Designing a minibinder against a microsporidian ubiquitin-protein ligase

A helical glutamate places a negative charge beside a hydrophobic patch on the target, a ubiquitin-protein ligase from Microsporidia. A 65-residue minibinder lies across both.

Target sequence: MNDSRQKGHKACFAQFRLQNELDSLHHLSATKLLMVDADDGWCAQFEYTMMVFEGIYEGRVLRFMVKIPCEYPFKSPKVICLDRVFHPNIDENGNLCMEILRLGWKPIYGLECILANLHVIFVDISAEDALNTCAGRLLDSDYDKFVRIAKGSEDP

Starting binder: SRLVSRMLRTLEALGSKRPPEARLYAAFLARQAAIRIEELGEPDPTRARYRRISRPFAELLRERQ

Predicted structure:
């Protein structure tokens, strides 16, 4: 059937771009990235582990699943947070939204831009593009309560 | 722009951190901020701020083996 050949062709192109980017990230990716089997419909998939070094999430170790579409880099990856965290950009299922993954995505940004901006959203917290509207509202209306919930000392 | 401002604030915050991993994240952020600054044609004050904040990471950005 021609579907597997077409998908294989697009996957090869996306995988080629991905391989080049992983080579560029070698010194970090060797310890923080774990390639895993891709879910159906995705070209590639890896787990990324990030430690937060500043702000109210400082000291957290967060895992993300990064799913690479067959149209990569012309379509942005999908990012899922695998750990429970109370954050405006992350919903109850771990879906993550930030500007560069949607309206601001450009093919030249690549994985390095995504990894860098994952740190930005945990250091410079914003209710823009909120998927968790409760977290977004609290950030604006009751910051102290937001912090208590985010640090685990209070339930939402 | 707002994205550039958020990137620069984060970069500045990370610049005081000692762990090598934190400095590596700052290097990634510095490279990406430079791209956005050029694409958006940011004014001289923003470029000067970027140069000041990113200077400690310049050698790390050039580290390749």
């Amino acid at each position: 059937m021609n579907d597997s050949r077409q998908k294989g062709h697009k996957a090869c192109f996306a995988q080629f771009r991905l391989q080049n980017e992983l080579d560029s990230l070698h010194h970090l990716s060797a310890t923080k990235l774990l390639m895993v089997d891709a879910d159906d419909g995705w070209c590639a998939q890896f787990e990324y582990t990030m430690m937060v070094f500043e702000g109210i999430y400082e000291g957290r170790v967060l895992r993300f699943m990064v799913k690479i579409p067959c149209e990569y880099p012309f379509k942005s990856p999908k990012v899922i947070c695998l750990d429970r965290v109370f954050h405006p950009n992350i919903d109850e299922n771990g879906n993550l939204c930030m500007e560069i993954l949607r309206l601001g995505w450009k093919p030249i940004y690549g994985l390095e831009c995504i990894l860098a901006n994952l740190h930005v959203i945990f250091v410079d917290i914003s209710a823009e593009d909120a998927l968790n509207t409760c977290a977004g509202r609290l950030l604006d209306s009751d910051y102290d309560k937001f912090v208590r919930i985010a640090k685990g000392s209070e339930d939402p | 722009s707002r994205l550039v401002s958020r990137m620069l604030r984060t970069l500045e915050a990370l610049g005081s951190k000692r762990p090598p991993e934190a400095r590596l994240y700052a290097a990634f952020l510095a490279r990406q901020a430079a791209i956005r600054i050029e694409e958006l044609g940011e004014p001289d004050p923003t470029r000067a701020r970027y140069r000041r904040i990113s200077r400690p990471f310049a050698e790390l950005l050039r580290e390749r083996q």

The glutamate is the target's E112, and the patch includes its A116 and V120. The binder meets this surface mainly through helices 1 and 2. All structures and binding effects here are computed, so experiments might show something different. Each candidate is built on and compared with the current lead, which at first is the starting binder.

1. Is L14P predicted to make this a weaker binder? Yes, far weaker. In helix 1, L14 rests against the target's H119, whereas proline only grazes target E54. Helix 2 also loses contact with target H27 and K32. Proline lacks a backbone amide hydrogen and probably distorts the helix. The starting binder remains the current lead.

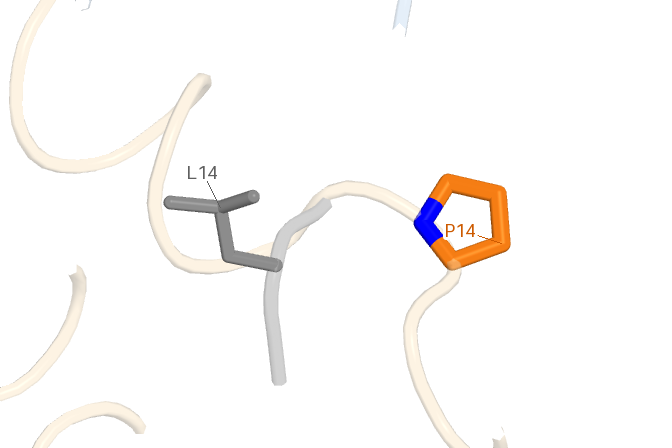
L14P, with the old binder laid onto the new pose, shows the old side chain in gray and the new in orange, with no target residue (blue elsewhere) near enough to draw. These views use one predicted model apiece and draw its polar contacts as dashes; the text goes by what most predictions agree on, which may be fewer bonds.

2. Does A22L+R31H improve modelled binding, or is it a liability? It is a large liability and is dropped. In helix 2, A22 touches the target's F53 and R31 forms a salt bridge with its E112. The candidate cannot be placed reliably, so crowding by leucine and loss of the charge pair are only possible explanations.

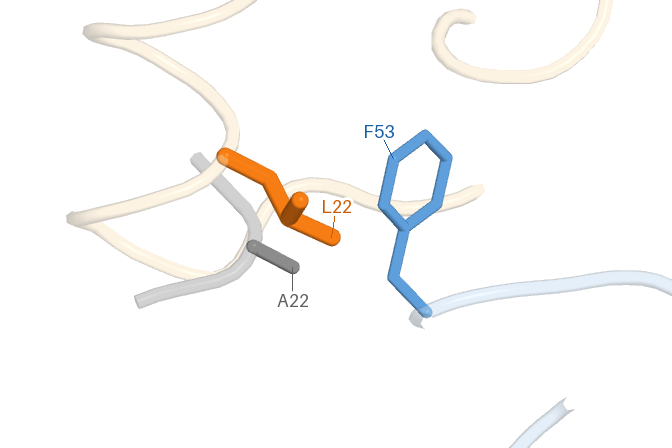
A22L is shown with target F53.

3. Which direction does predicted binding move with F28S? Upward, and this becomes the current lead. The helix 2 phenylalanine lies against the target's L25, L28 and E112. Serine gives up the leucines and hydrogen-bonds to E112. A small polar group may suit the carboxylate better than a ring does, even though some contacts elsewhere disappear.

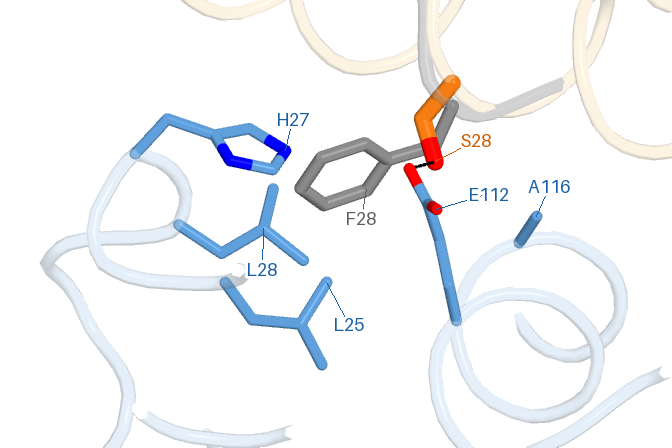
F28S is shown with target L25, L28 and E112.

4. Does R64S do anything to computed binding at all? Not really, so R64 stays. This helix 3 arginine forms a salt bridge with the target's E112, while serine finds no lasting partner. The bridge may be dispensable because helix 2 already engages that glutamate.

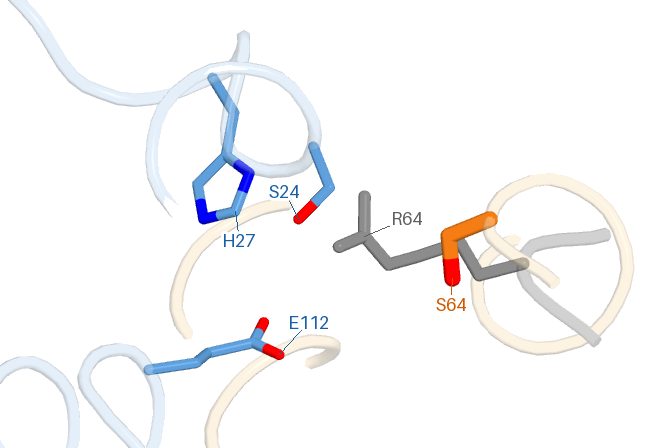
R64S is shown with target S24, H27 and E112.

5. Is S28F+Q32E expected to weaken binding? No, it is about unchanged, and the current lead stands. The restored ring regains the target's L25 and L28, but both binder positions lose their hydrogen bonds to target E112, and the new glutamate puts like charges close together. These contacts do not readily explain why the pair is tolerated.

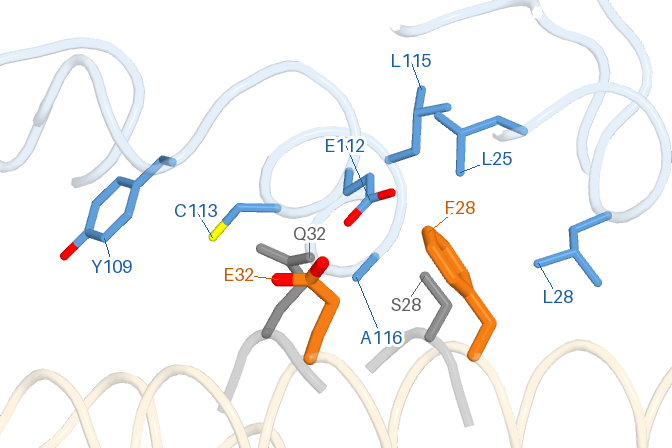
S28F+Q32E is shown with target L25, L28, E112 and A116.

6. Is Q32R a predicted improvement or a liability? It is a severe liability and is set aside. The binder's Q32 hydrogen-bonds to the target's E112 and sits against its C113. Arginine might seem a natural partner for a glutamate, yet the candidate has no dependable bound arrangement. Its long, charged side chain may fit poorly against the target helix.

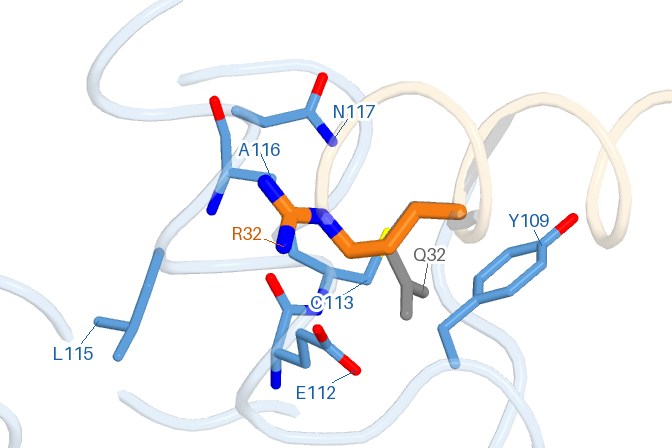
Q32R, laid onto the earlier design's pose, is shown with target E112, C113 and A116.

7. Which way does modelled binding go with R2L? It stays about flat, and R2 is retained. Early in helix 1, leucine keeps arginine's contact with the target's E128 but cannot form its salt bridge. That bridge may matter little, or one gained between binder K17 and target E58 may compensate.

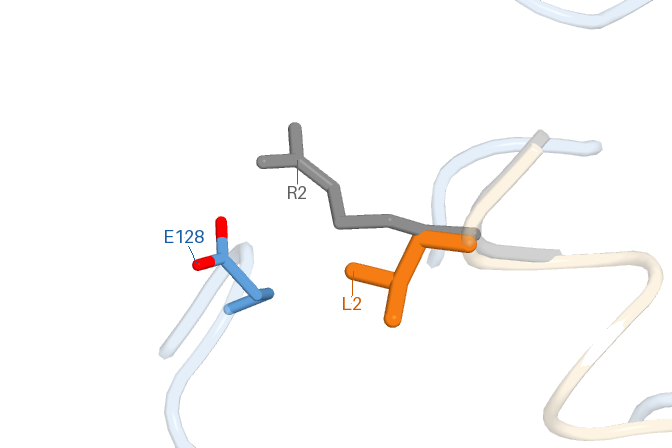
R2L is shown with target E128.

8. Does R36V have any effect on predicted binding? Yes, it strengthens it and joins the current lead. In helix 2, R36 pairs with the target's E99 and hydrogen-bonds to its Y109 and G104 backbone. Valine simply rests on Y109, while binder Q32 gains contacts with target A116 and the C113 backbone. The shorter side chain may let the helix settle closer.

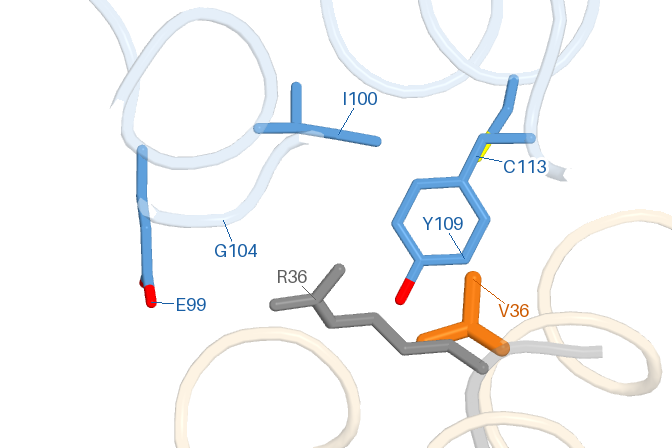
R36V is shown with target E99, G104 and Y109.

9. Does Q32F make computed binding weaker? Yes, so Q32 stays. Phenylalanine spreads across the target's I100, Y109, C113, A116 and N117, but gives up the hydrogen bonds to its E112 and C113 backbone. Binder E39 also loses its salt bridge with target K106. Broader packing apparently does not repay these polar losses.

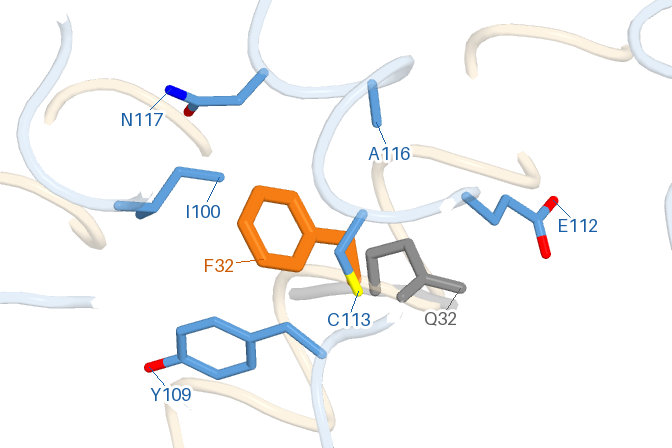
Q32F is shown with target I100, Y109, E112 and C113.

10. Does R18Q help or hurt predicted binding? Neither, and the current lead is unchanged. The binder's loop arginine pairs with the target's E54 and hydrogen-bonds to its F53 backbone, whereas glutamine makes no persistent contact. Competition from water may limit what these loop interactions are worth.

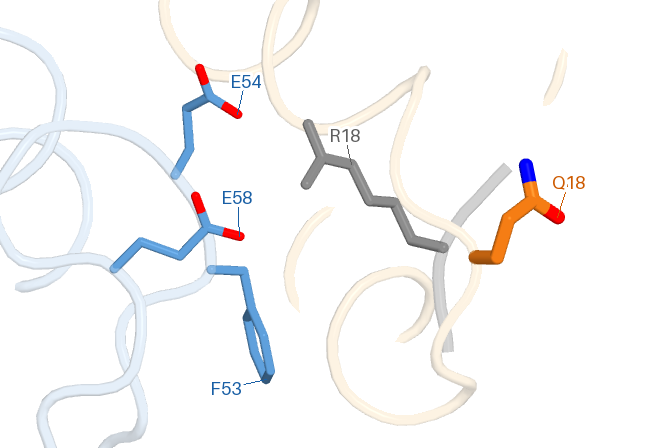
R18Q is shown with target F53, E54 and E58.

11. In which direction does Q32K+V36R move modelled binding? Sharply downward, and neither mutation is kept. In the current lead, Q32 hydrogen-bonds to the target's E112 and C113, and V36 touches its Y109. The candidate's placement is too uncertain to assign contacts. V36R undoes an earlier gain and lysine may share arginine's difficulty at position 32, but their effects are not separated.

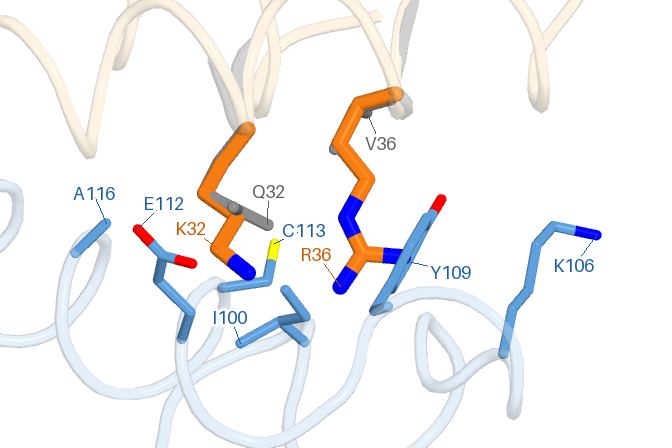
Q32K+V36R, laid onto the earlier design's pose, is shown with target Y109, E112 and C113.

12. Does L29V change predicted binding at all? Not appreciably, so L29 remains. From helix 2, leucine covers the target's A116 and V120, while valine only brushes A116. New contacts from binder Y25 to target L28 and from binder I35 to target Y109 may offset the shorter reach.

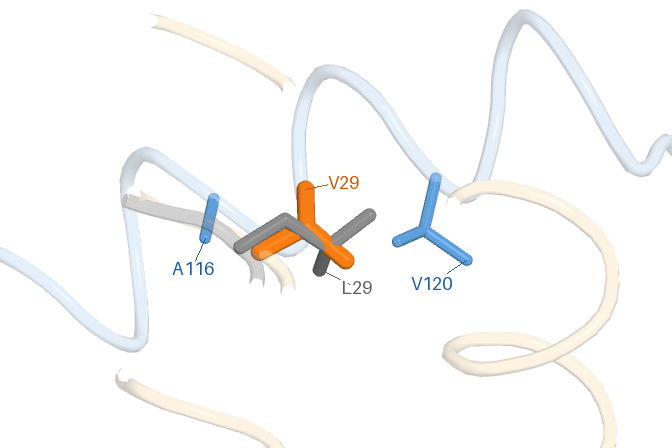
L29V is shown with target A116 and V120.

13. Is a weaker binder expected from L3E+R6P? No, it performs about the same and is not adopted. Position 3 goes from skimming the target's E99 to placing a like charge beside it. Proline still touches target D124 but loses arginine's salt bridge and hydrogen bond. The early part of helix 1 seems forgiving, perhaps helped by a new bridge from binder R2 to target D129.

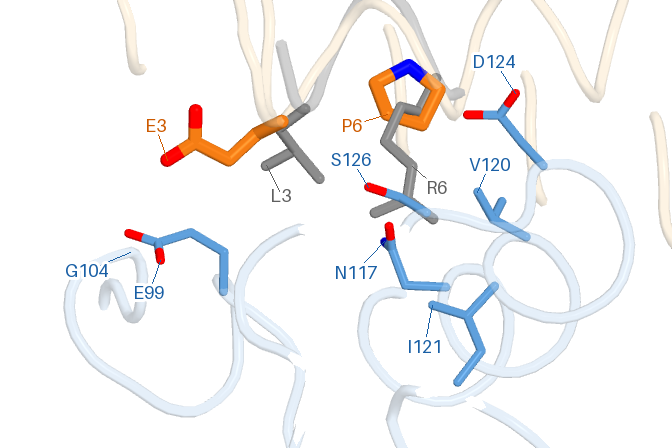
L3E+R6P is shown with target E99, N117 and D124.

14. Does Y25A+R64M improve computed binding, or is it a liability? It improves binding, and both mutations enter the current lead. Alanine keeps tyrosine's contacts with the target's F53 and H119 but loses those with A116. Methionine shifts binder position 64 from target S24 and H27 to the hydrophobic L28. Reduced crowding, new nonpolar packing or both could be responsible, since neither mutation is tested alone.

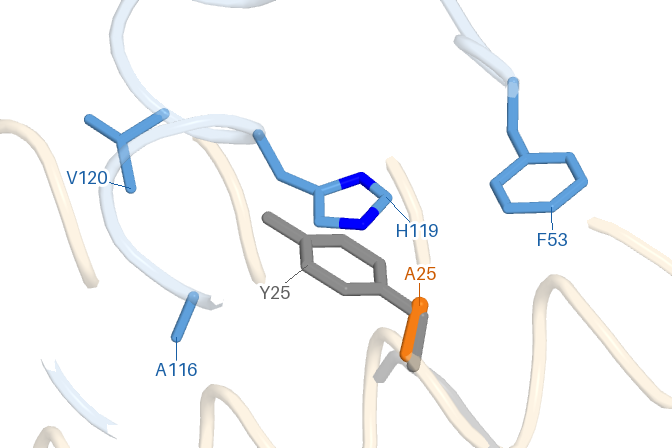
Y25A is shown with target F53, A116 and H119.

15. Where does predicted binding move with A13I+V36A? Essentially nowhere, and the current lead holds. In helix 1, isoleucine keeps alanine's contact with the target's E54 and also reaches its V123. Alanine at binder position 36 still touches target Y109. Both mutations may be neutral, or their effects may cancel.

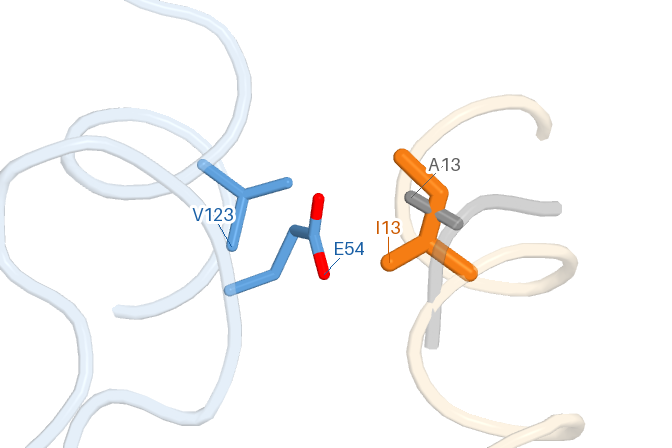
A13I is shown with target E54 and V123.

16. Does A13N do anything to modelled binding? Not really, so A13 stays. Like alanine, asparagine lies against the target's E54, and its amide adds no hydrogen bond to the target. This position appears to accept varied side chains.

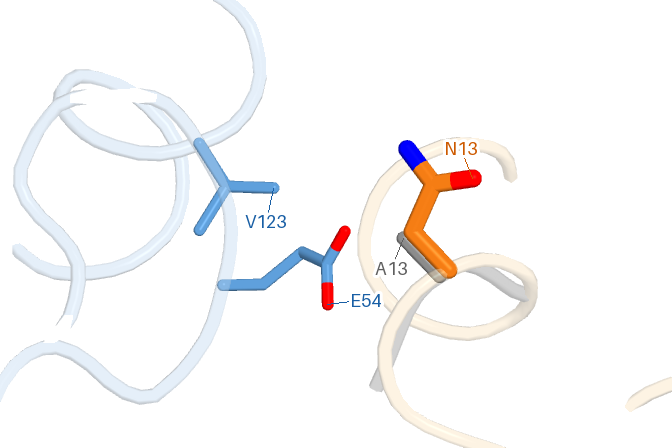
A13N is shown with target E54 and V123.

The best design overall is candidate 14, which carries Y25A+F28S+R36V+R64M and is predicted to bind far better than the starting binder.

Its sequence: SRLVSRMLRTLEALGSKRPPEARLAAASLARQAAIVIEELGEPDPTRARYRRISRPFAELLREMQ

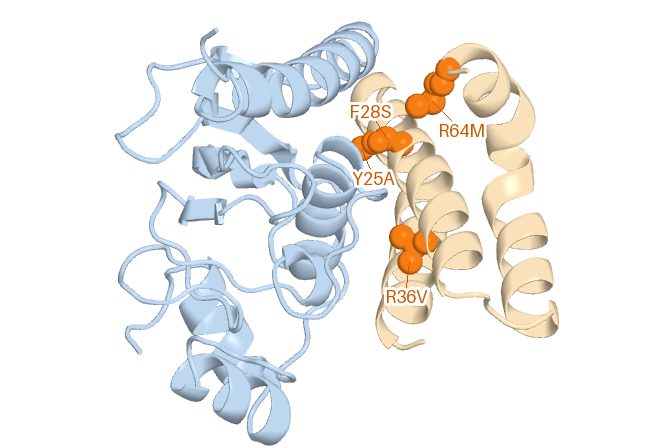
The whole final complex shows the target in pale blue and the binder in pale orange, with side chains that differ from the start as orange spheres.

The predictions favor an interface carried by binder helix 2, with compact polar groups facing the target's E112. Serine at 28 and glutamine at 32 supply hydrogen bonds, and R31 adds a salt bridge. They also favor a small nonpolar residue at binder position 36 against target Y109 and, taken together, alanine at 25 near target F53 and H119 with methionine at 64 on target L28. Binder T10 and L29 cover the patch around target V120, with valine tolerated at 29.

The mutations to avoid in the binder are proline at 14, arginine or phenylalanine at 32, and the pairs A22L+R31H and Q32K+V36R. The salt bridges from binder positions 2, 6, 18 and 64 each appear dispensable. In these predictions, the target rewards a good fit along helix 2 more than added bulk or charge.